Q: The target is a bacterial aryl-sulfate sulfotransferase, with this sequence: HVNSVDYDPSDDSIIISSRHQDAVIKICRDKQVKWIMGAHKGWSDKFKDKLLQPVDSKGNKIVCEDEYSKCPGYESDKRGFDWQWTQHTAFRIDSKSTKGEICLSVFDNGETRGIEQPSVAGMMYSREVVYKVNEKTKTGEQIWEYGEGRGSKLYSSVTRLTEY

The starting minibinder is: MSDIEEILEDEELYDKFVDFLFDFLDYAPELKKKEPGPPKETFAEILSSYLKKKTDPNRKVNDFLIKAISSFIENGSFEKYLKRVLK

Modelled complex:
């Protein structure tokens, strides 16, 4: 369900957090979906060109091992990206964003992280994360996080806003 | 398929959903005037404030929007309410 709504004044649009879809979605006032931030598995073909492609700090594509859960930041040598899961509070950091490039702050609750796999202690974490979204190239780069290395201490269902 | 994906694929439901989002945003000025740092209120708190303002006895209605917002608070999902109302 929708658990946050944020306004992007640069193009008069809304950014919503849909917790059950593990997705943050930008919708323009003309009703076009501009992009979808979240794991790709399960989205119909109609939305495939809206799904953001993960990239590293050099702009290289990060290929997650499956569409649903496993970008490498969790299980292996970190390539610097993981999706948000059952997220709360997603908002544009206005002071760090420009037209066409959004610094998106998200509280990654993590409850559904690795949902098609057994829950293990390494998957049981929450974090604050900032993604840099390029709206022209339809890419997302994880540029900051706090929480993955702290295990389950931050794991919580309480709504929280991420500060960058 | 999730509730939000079903809304996104149904043109009539999606049209009303987007109208609701912008009406809620226009009514909830906190979402338009952000200060640096995290917002002080959760979505549920903002939605509750919106409902209090929409109880103006002289307002005719936007009864659909009031019921949809009330369903969100009671059921945790605006999408579920839209599906029930638009069936």
């Amino acid at each position: 369900h929708v658990n946050s709504v944020d306004y992007d004044p640069s193009d008069d649009s809304i950014i919503i957090s849909s917790r059950h879809q593990d997705a943050v979605i930008k919708i323009c006032r003309d009703k076009q979906v501009k992009w979808i931030m979240g794991a790709h598995k399960g989205w119909s073909d109609k939305f495939k060109d809206k799904l953001l492609q993960p990239v590293d700090s050099k702009g290289n594509k990060i290929v997650c091992e499956d569409e649903y859960s496993k970008c490498p930041g969790y299980e292996s040598d970190k390539r610097g990206f993981d999706w948000q899961w059952t997220q709360h509070t997603a908002f544009r950091i206005d002071s760090k964003s420009t037209k066409g490039e959004i610094c998106l702050s998200v509280f990654d609750n993590g409850e559904t992280r690795g949902i098609e796999q057994p829950s293990v202690a390494g998957m049981m974490y929450s974090r604050e994360v900032v993604y840099k979204v390029n709206e022209k190239t339809k890419t997302g780069e994880q540029i900051w996080e706090y929480g993955e290395g702290r295990g389950s201490k931050l794991y919580s269902s309480v709504t929280r806003l991420t500060e960058y | 398929m999730s509730d939000i994906e079903e809304i996104l694929e149904d043109e009539e439901l999606y049209d009303k959903f987007v109208d609701f989002l912008f009406d809620f945003l226009d009514y909830a000025p906190e979402l338009k005037k952000k200060e640096p740092g995290p917002p002080k209120e959760t979505f549920a708190e903002i939605l509750s404030s919106y409902l209090k303002k929409k109880t103006d006895p002289n307002r005719k209605v936007n009864d659909f929007l009031i019921k949809a917002i009330s369903s969100f608070i009671e059921n945790g999902s605006f999408e579920k309410y839209l599906k029930r109302v638009l069936k």

A: All the structures and binding outcomes here come from computation, not from measurement.

Q: What do I4V and E79Q do to the starting design?

A: Computed binding stays about level, so the start remains the parent. Binder I4 rests against target S18, Q21 and I25, while the shorter valine has only a backbone hydrogen bond to Q21. Position 79 goes from grazing the target to having no lasting contact.

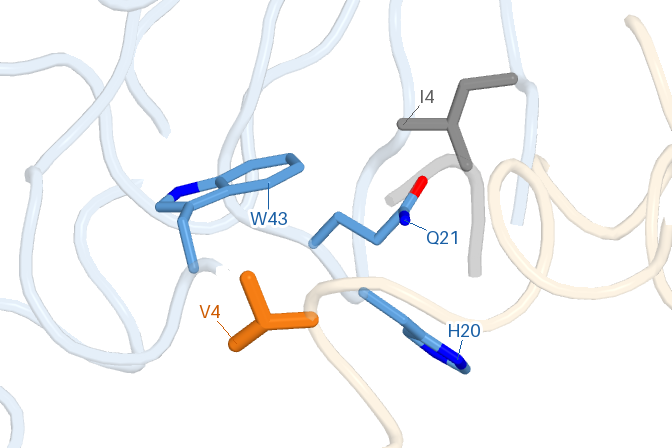
I4V near target H20, Q21 and W43, with the old side chain gray, the new one orange and target residues blue. Only one of the repeated predictions is pictured each time, with dashes for its possible hydrogen bonds; the discussion ignores those that don't recur across predictions.

Q: And K80E with K87N?

A: The score hardly moves, and neither is kept. Neither binder position holds on to the target before or after, which probably explains why even a charge reversal passes unnoticed.

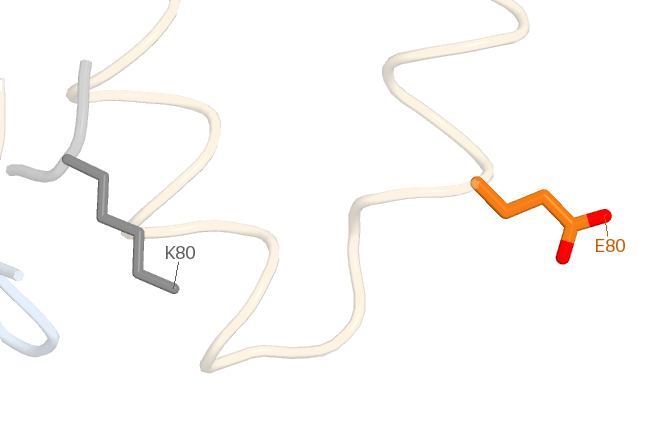
K80E, with no target residue near enough to draw.

Q: What about Y14D, V18D, F22V and K32V?

A: The modelled interaction gets much weaker. In the parent's second helix, Y14 and V18 cover target I27 and K31, F22 lies over target S13, I14, C28 and R29, and K32 meets target Y7. The variant cannot be placed reliably. Aspartates are costly to bury against a greasy patch, and valine fills less space than phenylalanine, so several mutations may contribute.

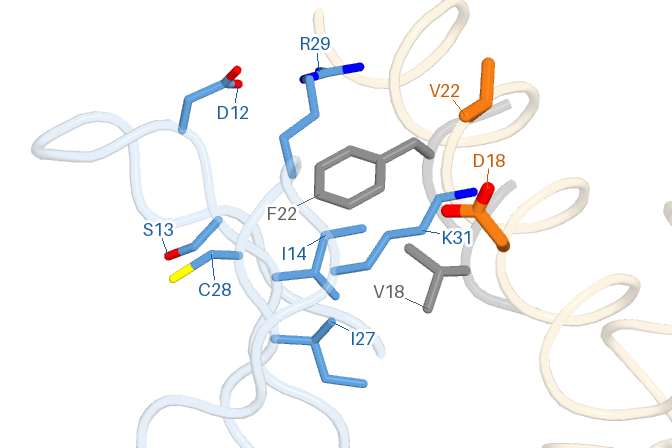
F22V and V18D near target I14, I27, R29 and K31.

Q: How do L8R, F43W, F72Y and S77T fare?

A: They score below the parent, with an uncertain binding position. Binder L8, in the first helix, normally nestles against target W43 and F47, where a charged arginine plausibly fits poorly. But binder F43, lying along target V2 to V5, also grows, and peripheral positions 72 and 77 change too, so the cause is unresolved.

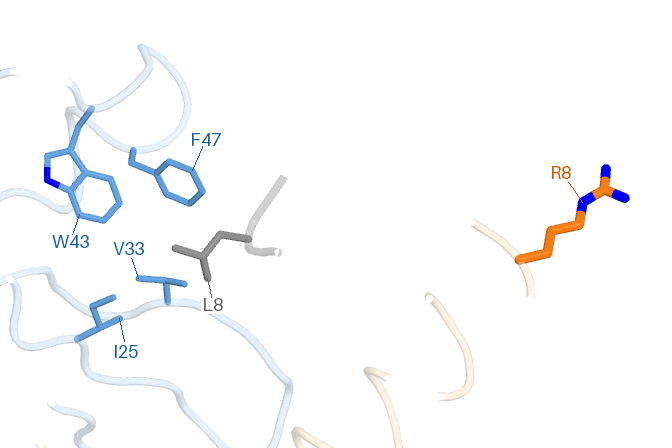
L8R near target I25, V33, W43 and F47.

Q: Next, F17E, L25K, L31F and F43D?

A: Computed binding drops sharply, and no dependable arrangement emerges. In the parent, F17 touches target I16, L25 touches target Y7 and I14, and F43 covers the stretch around target V5, while L31 is marginal. Putting charges on those largely nonpolar surfaces probably undoes their hydrophobic packing.

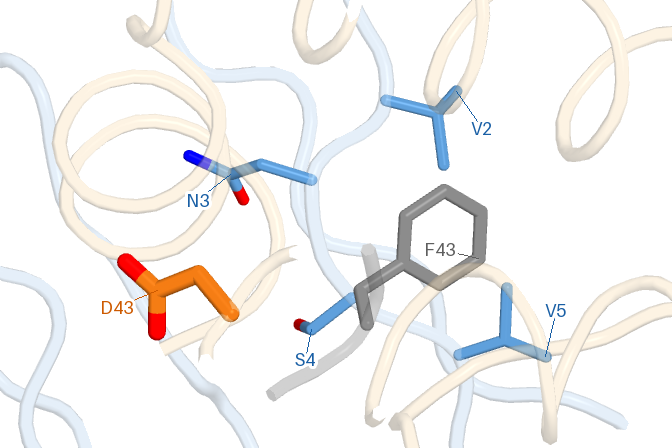
F43D near target V2, N3, S4 and V5.

Q: What happens with V18S, L21Y, F22Q and G37F?

A: This variant is far inferior by the score, and its docking is uncertain. Binder V18, L21 and F22 ordinarily cover target I27 and I14. Serine and glutamine offer less hydrophobic surface, and tyrosine may crowd position 21. The loop glycine only brushes target F91, though replacing it could also affect the backbone.

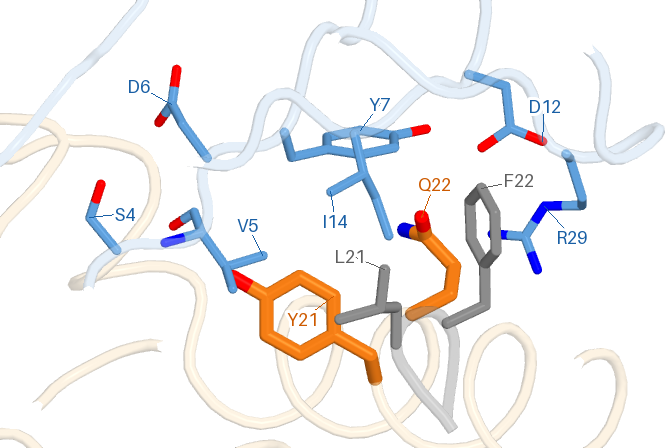
F22Q and L21Y near target Y7, D12, I14 and R29.

Q: And I4L, V18R, D19Y and D26Y?

A: The modelled interaction weakens, leaving no trustworthy placement. The tyrosines remove the acids that pair binder D19 with target K31 and binder D26 with target R29. Arginine at 18 would bring positive charge beside target K31 and I27, and leucine reshapes the side chain facing target I25. Any of these could matter.

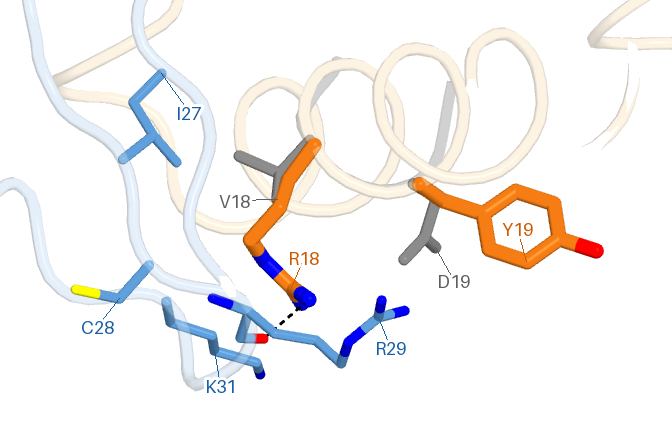
V18R and D19Y near target I27, C28, R29 and K31.

Q: What about K16N and L21I?

A: The score is essentially unchanged, and the parent stays. Binder position 16 makes no lasting contact either way, and isoleucine at 21 meets target I14 as leucine does. This spot seems to accept a similarly sized hydrophobic residue.

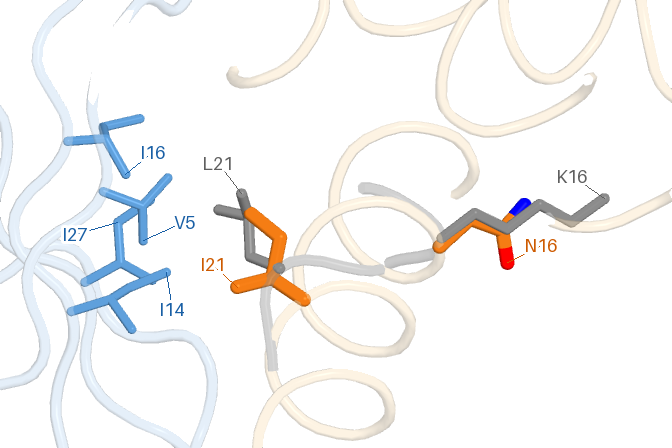
L21I and K16N, with target V5, I14, I16 and I27.

Q: What do E5Q and P38D do?

A: Computed binding holds steady, so they are not adopted. Binder Q5 stays against target W43, and its hydrogen bond goes to the target backbone at G42 instead of S44. The loop proline's contact with target L161 disappears at no evident net cost.

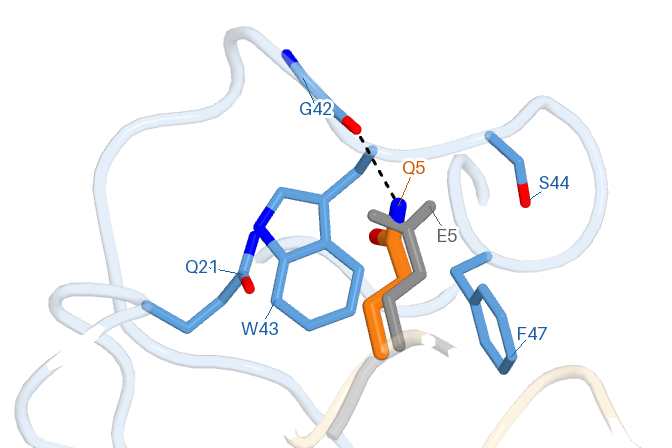
E5Q near target G42, W43, S44 and F47.

Q: And E5Q paired with F22Y?

A: Computed binding goes up, and this becomes the parent. Binder Y22 retains the ring's contacts with target I14, C28 and R29 and adds hydrogen bonds to the target backbone at D12 and R29. Binder Q5 bonds to the backbone of target G42 and S44, while the salt bridge from binder D26 to target R29 drops out. Since E5Q brings no gain alongside P38D, the new hydroxyl is the likelier cause, though it is never tested alone.

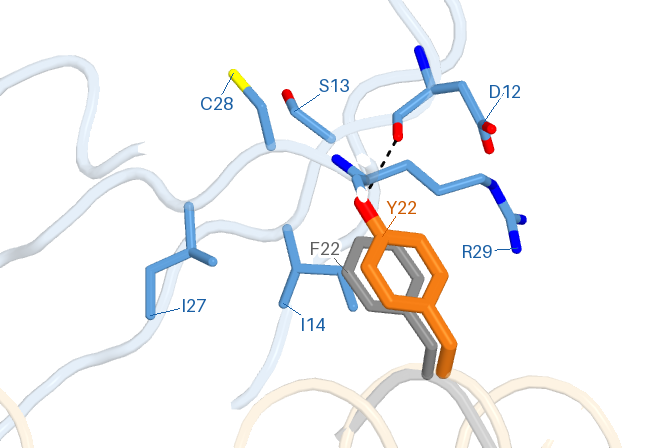
F22Y near target D12, I14, C28 and R29.

Q: How do L8E, K34L and G76M compare with that parent?

A: They score far below it, with no reliable docking. Glutamate puts a charge where binder L8 meets target W43 and F47. Leucine cannot replace binder K34's salt bridges to target D6 and D94, and methionine may disturb the loop where binder G76 bonds to target H1.

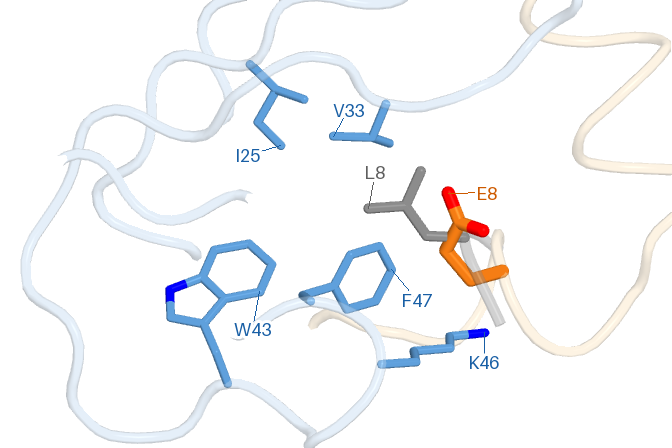
L8E near target W43, K46 and F47.

Q: What about Y14H, Y22I and K34D?

A: The modelled interaction is much weaker, and the binder's position is in doubt. Histidine offers less surface than binder Y14 to target I27 and V33, and isoleucine lacks binder Y22's hydrogen-bonding hydroxyl. Aspartate at 34 would face the acidic target D6 and D94, likely turning attraction into repulsion.

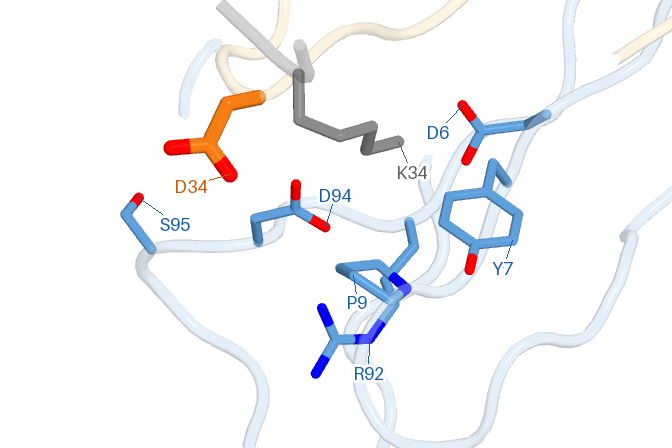
K34D near target D6, Y7, R92 and D94.

Q: Next, Q5L, Y14D, V18I and F43Y?

A: Computed binding goes down, and the binder sits differently. Its I18 still reaches target I27 and K31, but positions 5, 14 and 43 let go of the patches around target W43, V33 and V5, respectively. Losing Q5's hydrogen bonds and Y14's ring may both hurt, but the changed placement blurs the explanation.

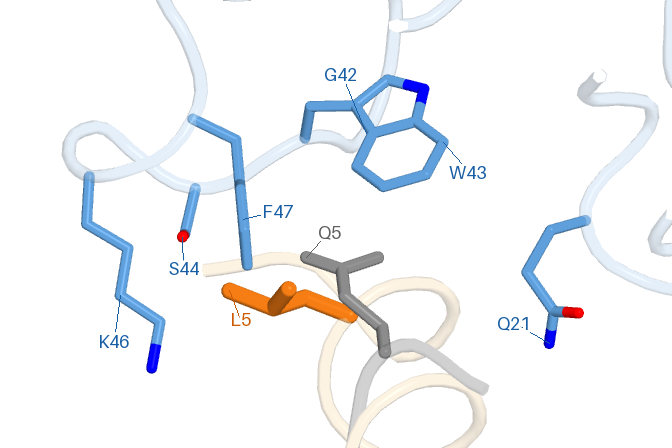
Q5L near target G42, W43, S44 and F47.

Q: What do P29A, S71N, N75S and S77R do?

A: The modelled interaction gets much stronger, and they all pass into the new parent. The binder shifts, engaging its fourth and fifth helices. Where S77 only grazed target H1, R77 forms a salt bridge with target D6, leans on F91 and hydrogen-bonds to the R92 backbone. Previously uninvolved positions join in: binder N71 bonds to the target V2 backbone, and S75 touches target F91. Position 29 stays off the interface. Arginine's long, charged side chain seems well suited here, but the gain belongs to the set.

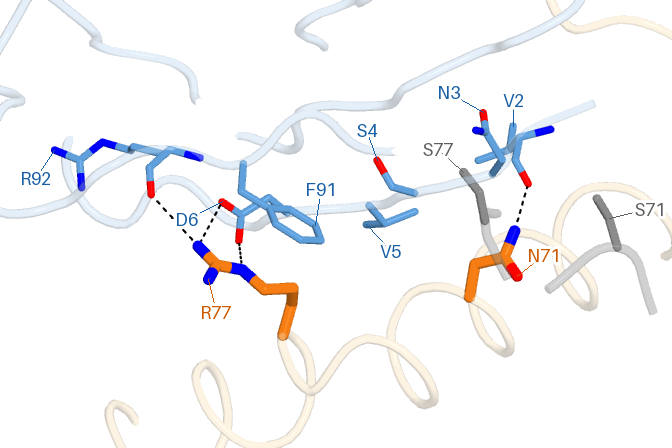
S77R and S71N near target V2, N3, D6, F91 and R92.

Q: And F64L with Y81L?

A: The variant scores well below its parent. Binder F64 only skims target H1 and V2, and leucine there has no lasting contact. Binder L81 meets target V5 and D6 as well as the Y7 that tyrosine touched, while binder N71 loses its hydrogen bond. These changes hardly explain so large a drop; the rings may also support the binder's own fold.

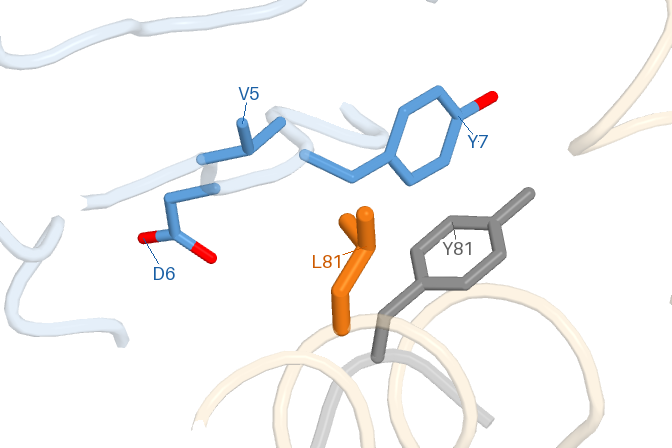
Y81L near target V5, D6 and Y7.

Q: How about D3A, K67S and A68M?

A: The result is superior by the score and becomes the parent. In the fourth helix, A68 touches only target V2, whereas the longer, flexible methionine reaches N3, S4, V5 and I16. Binder position 67 trades contact with target H1 for hydrogen bonds to target N3. Alanine gives up binder D3's hydrogen bond to target Q21, but binder S2 takes it over. Fuller packing and the new bonds plausibly share the credit.

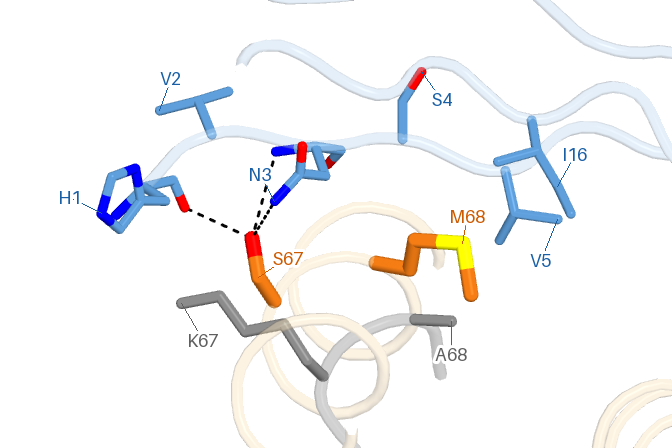
A68M and K67S near target N3, S4, V5 and I16.

Q: What happens with L8M, Y22W and Y81F?

A: Computed binding falls steeply, and they are not kept. Binder M8 adds target I25 and V33 to its neighbours, and F81 still meets target Y7. Binder W22 spreads toward target Y7 but lacks tyrosine's backbone hydrogen bonds, and binder L25 loses target Y7 and I14. The larger ring may crowd L25 out, although the other mutations could contribute.

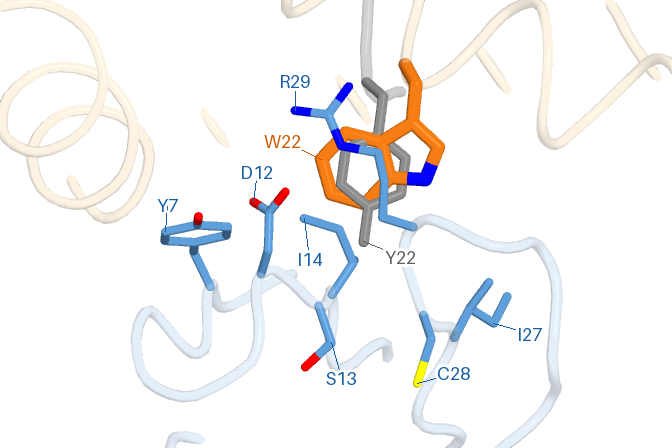
Y22W near target Y7, D12, I14 and R29.

Q: And L25Y with D26E?

A: The modelled interaction weakens greatly, so the parent stays. Binder E26 forms a salt bridge with target R29, as D26 does in this parent. Binder Y25 keeps target Y7 but loses the contact leucine makes with I14. That suggests a poor fit for tyrosine, without clearing the glutamate.

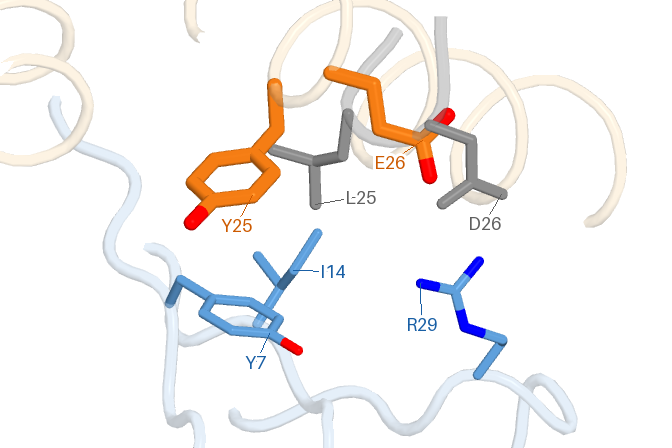
L25Y and D26E near target Y7, I14 and R29.

Q: Which design is best overall?

A: The one from the D3A, K67S and A68M step, which also carries E5Q, F22Y, P29A, S71N, N75S and S77R. It scores far above the start, with a confidently predicted interface.

Its sequence is: MSAIQEILEDEELYDKFVDFLYDFLDYAAELKKKEPGPPKETFAEILSSYLKKKTDPNRKVNDFLISMISNFIESGRFEKYLKRVLK

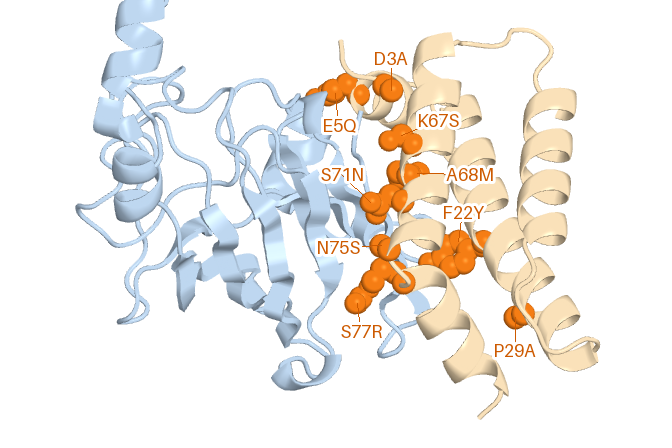
The final complex, with the target pale blue, the binder pale orange and side chains that differ from the start as orange spheres.

Q: What does this target want from a binder?

A: The predictions favor a hydrophobic second helix covering target I14, I16 and I27: aromatic residues at binder 14 and 17, valine at 18, leucine or isoleucine at 21, and leucine at 25. Tyrosine at 22 combines packing with hydrogen bonds to the target backbone. Alongside, acids at binder 15, 19 and 26 complement target K31 and R29, and binder L8 fits against target W43 and F47.

They also favor engaging the later helices, with binder S67 and N71 at target N3, M68 reaching target V5 and I16, and R77 pairing with target D6. The rings at binder 64 and 81 look worth keeping.

Since the mutations come in groups, the warnings are inferences: avoid charges on the hydrophobic face, acids facing target D6 and D94, and bulkier rings at binder 22 or 25. Touching more target residues does not by itself raise predicted binding.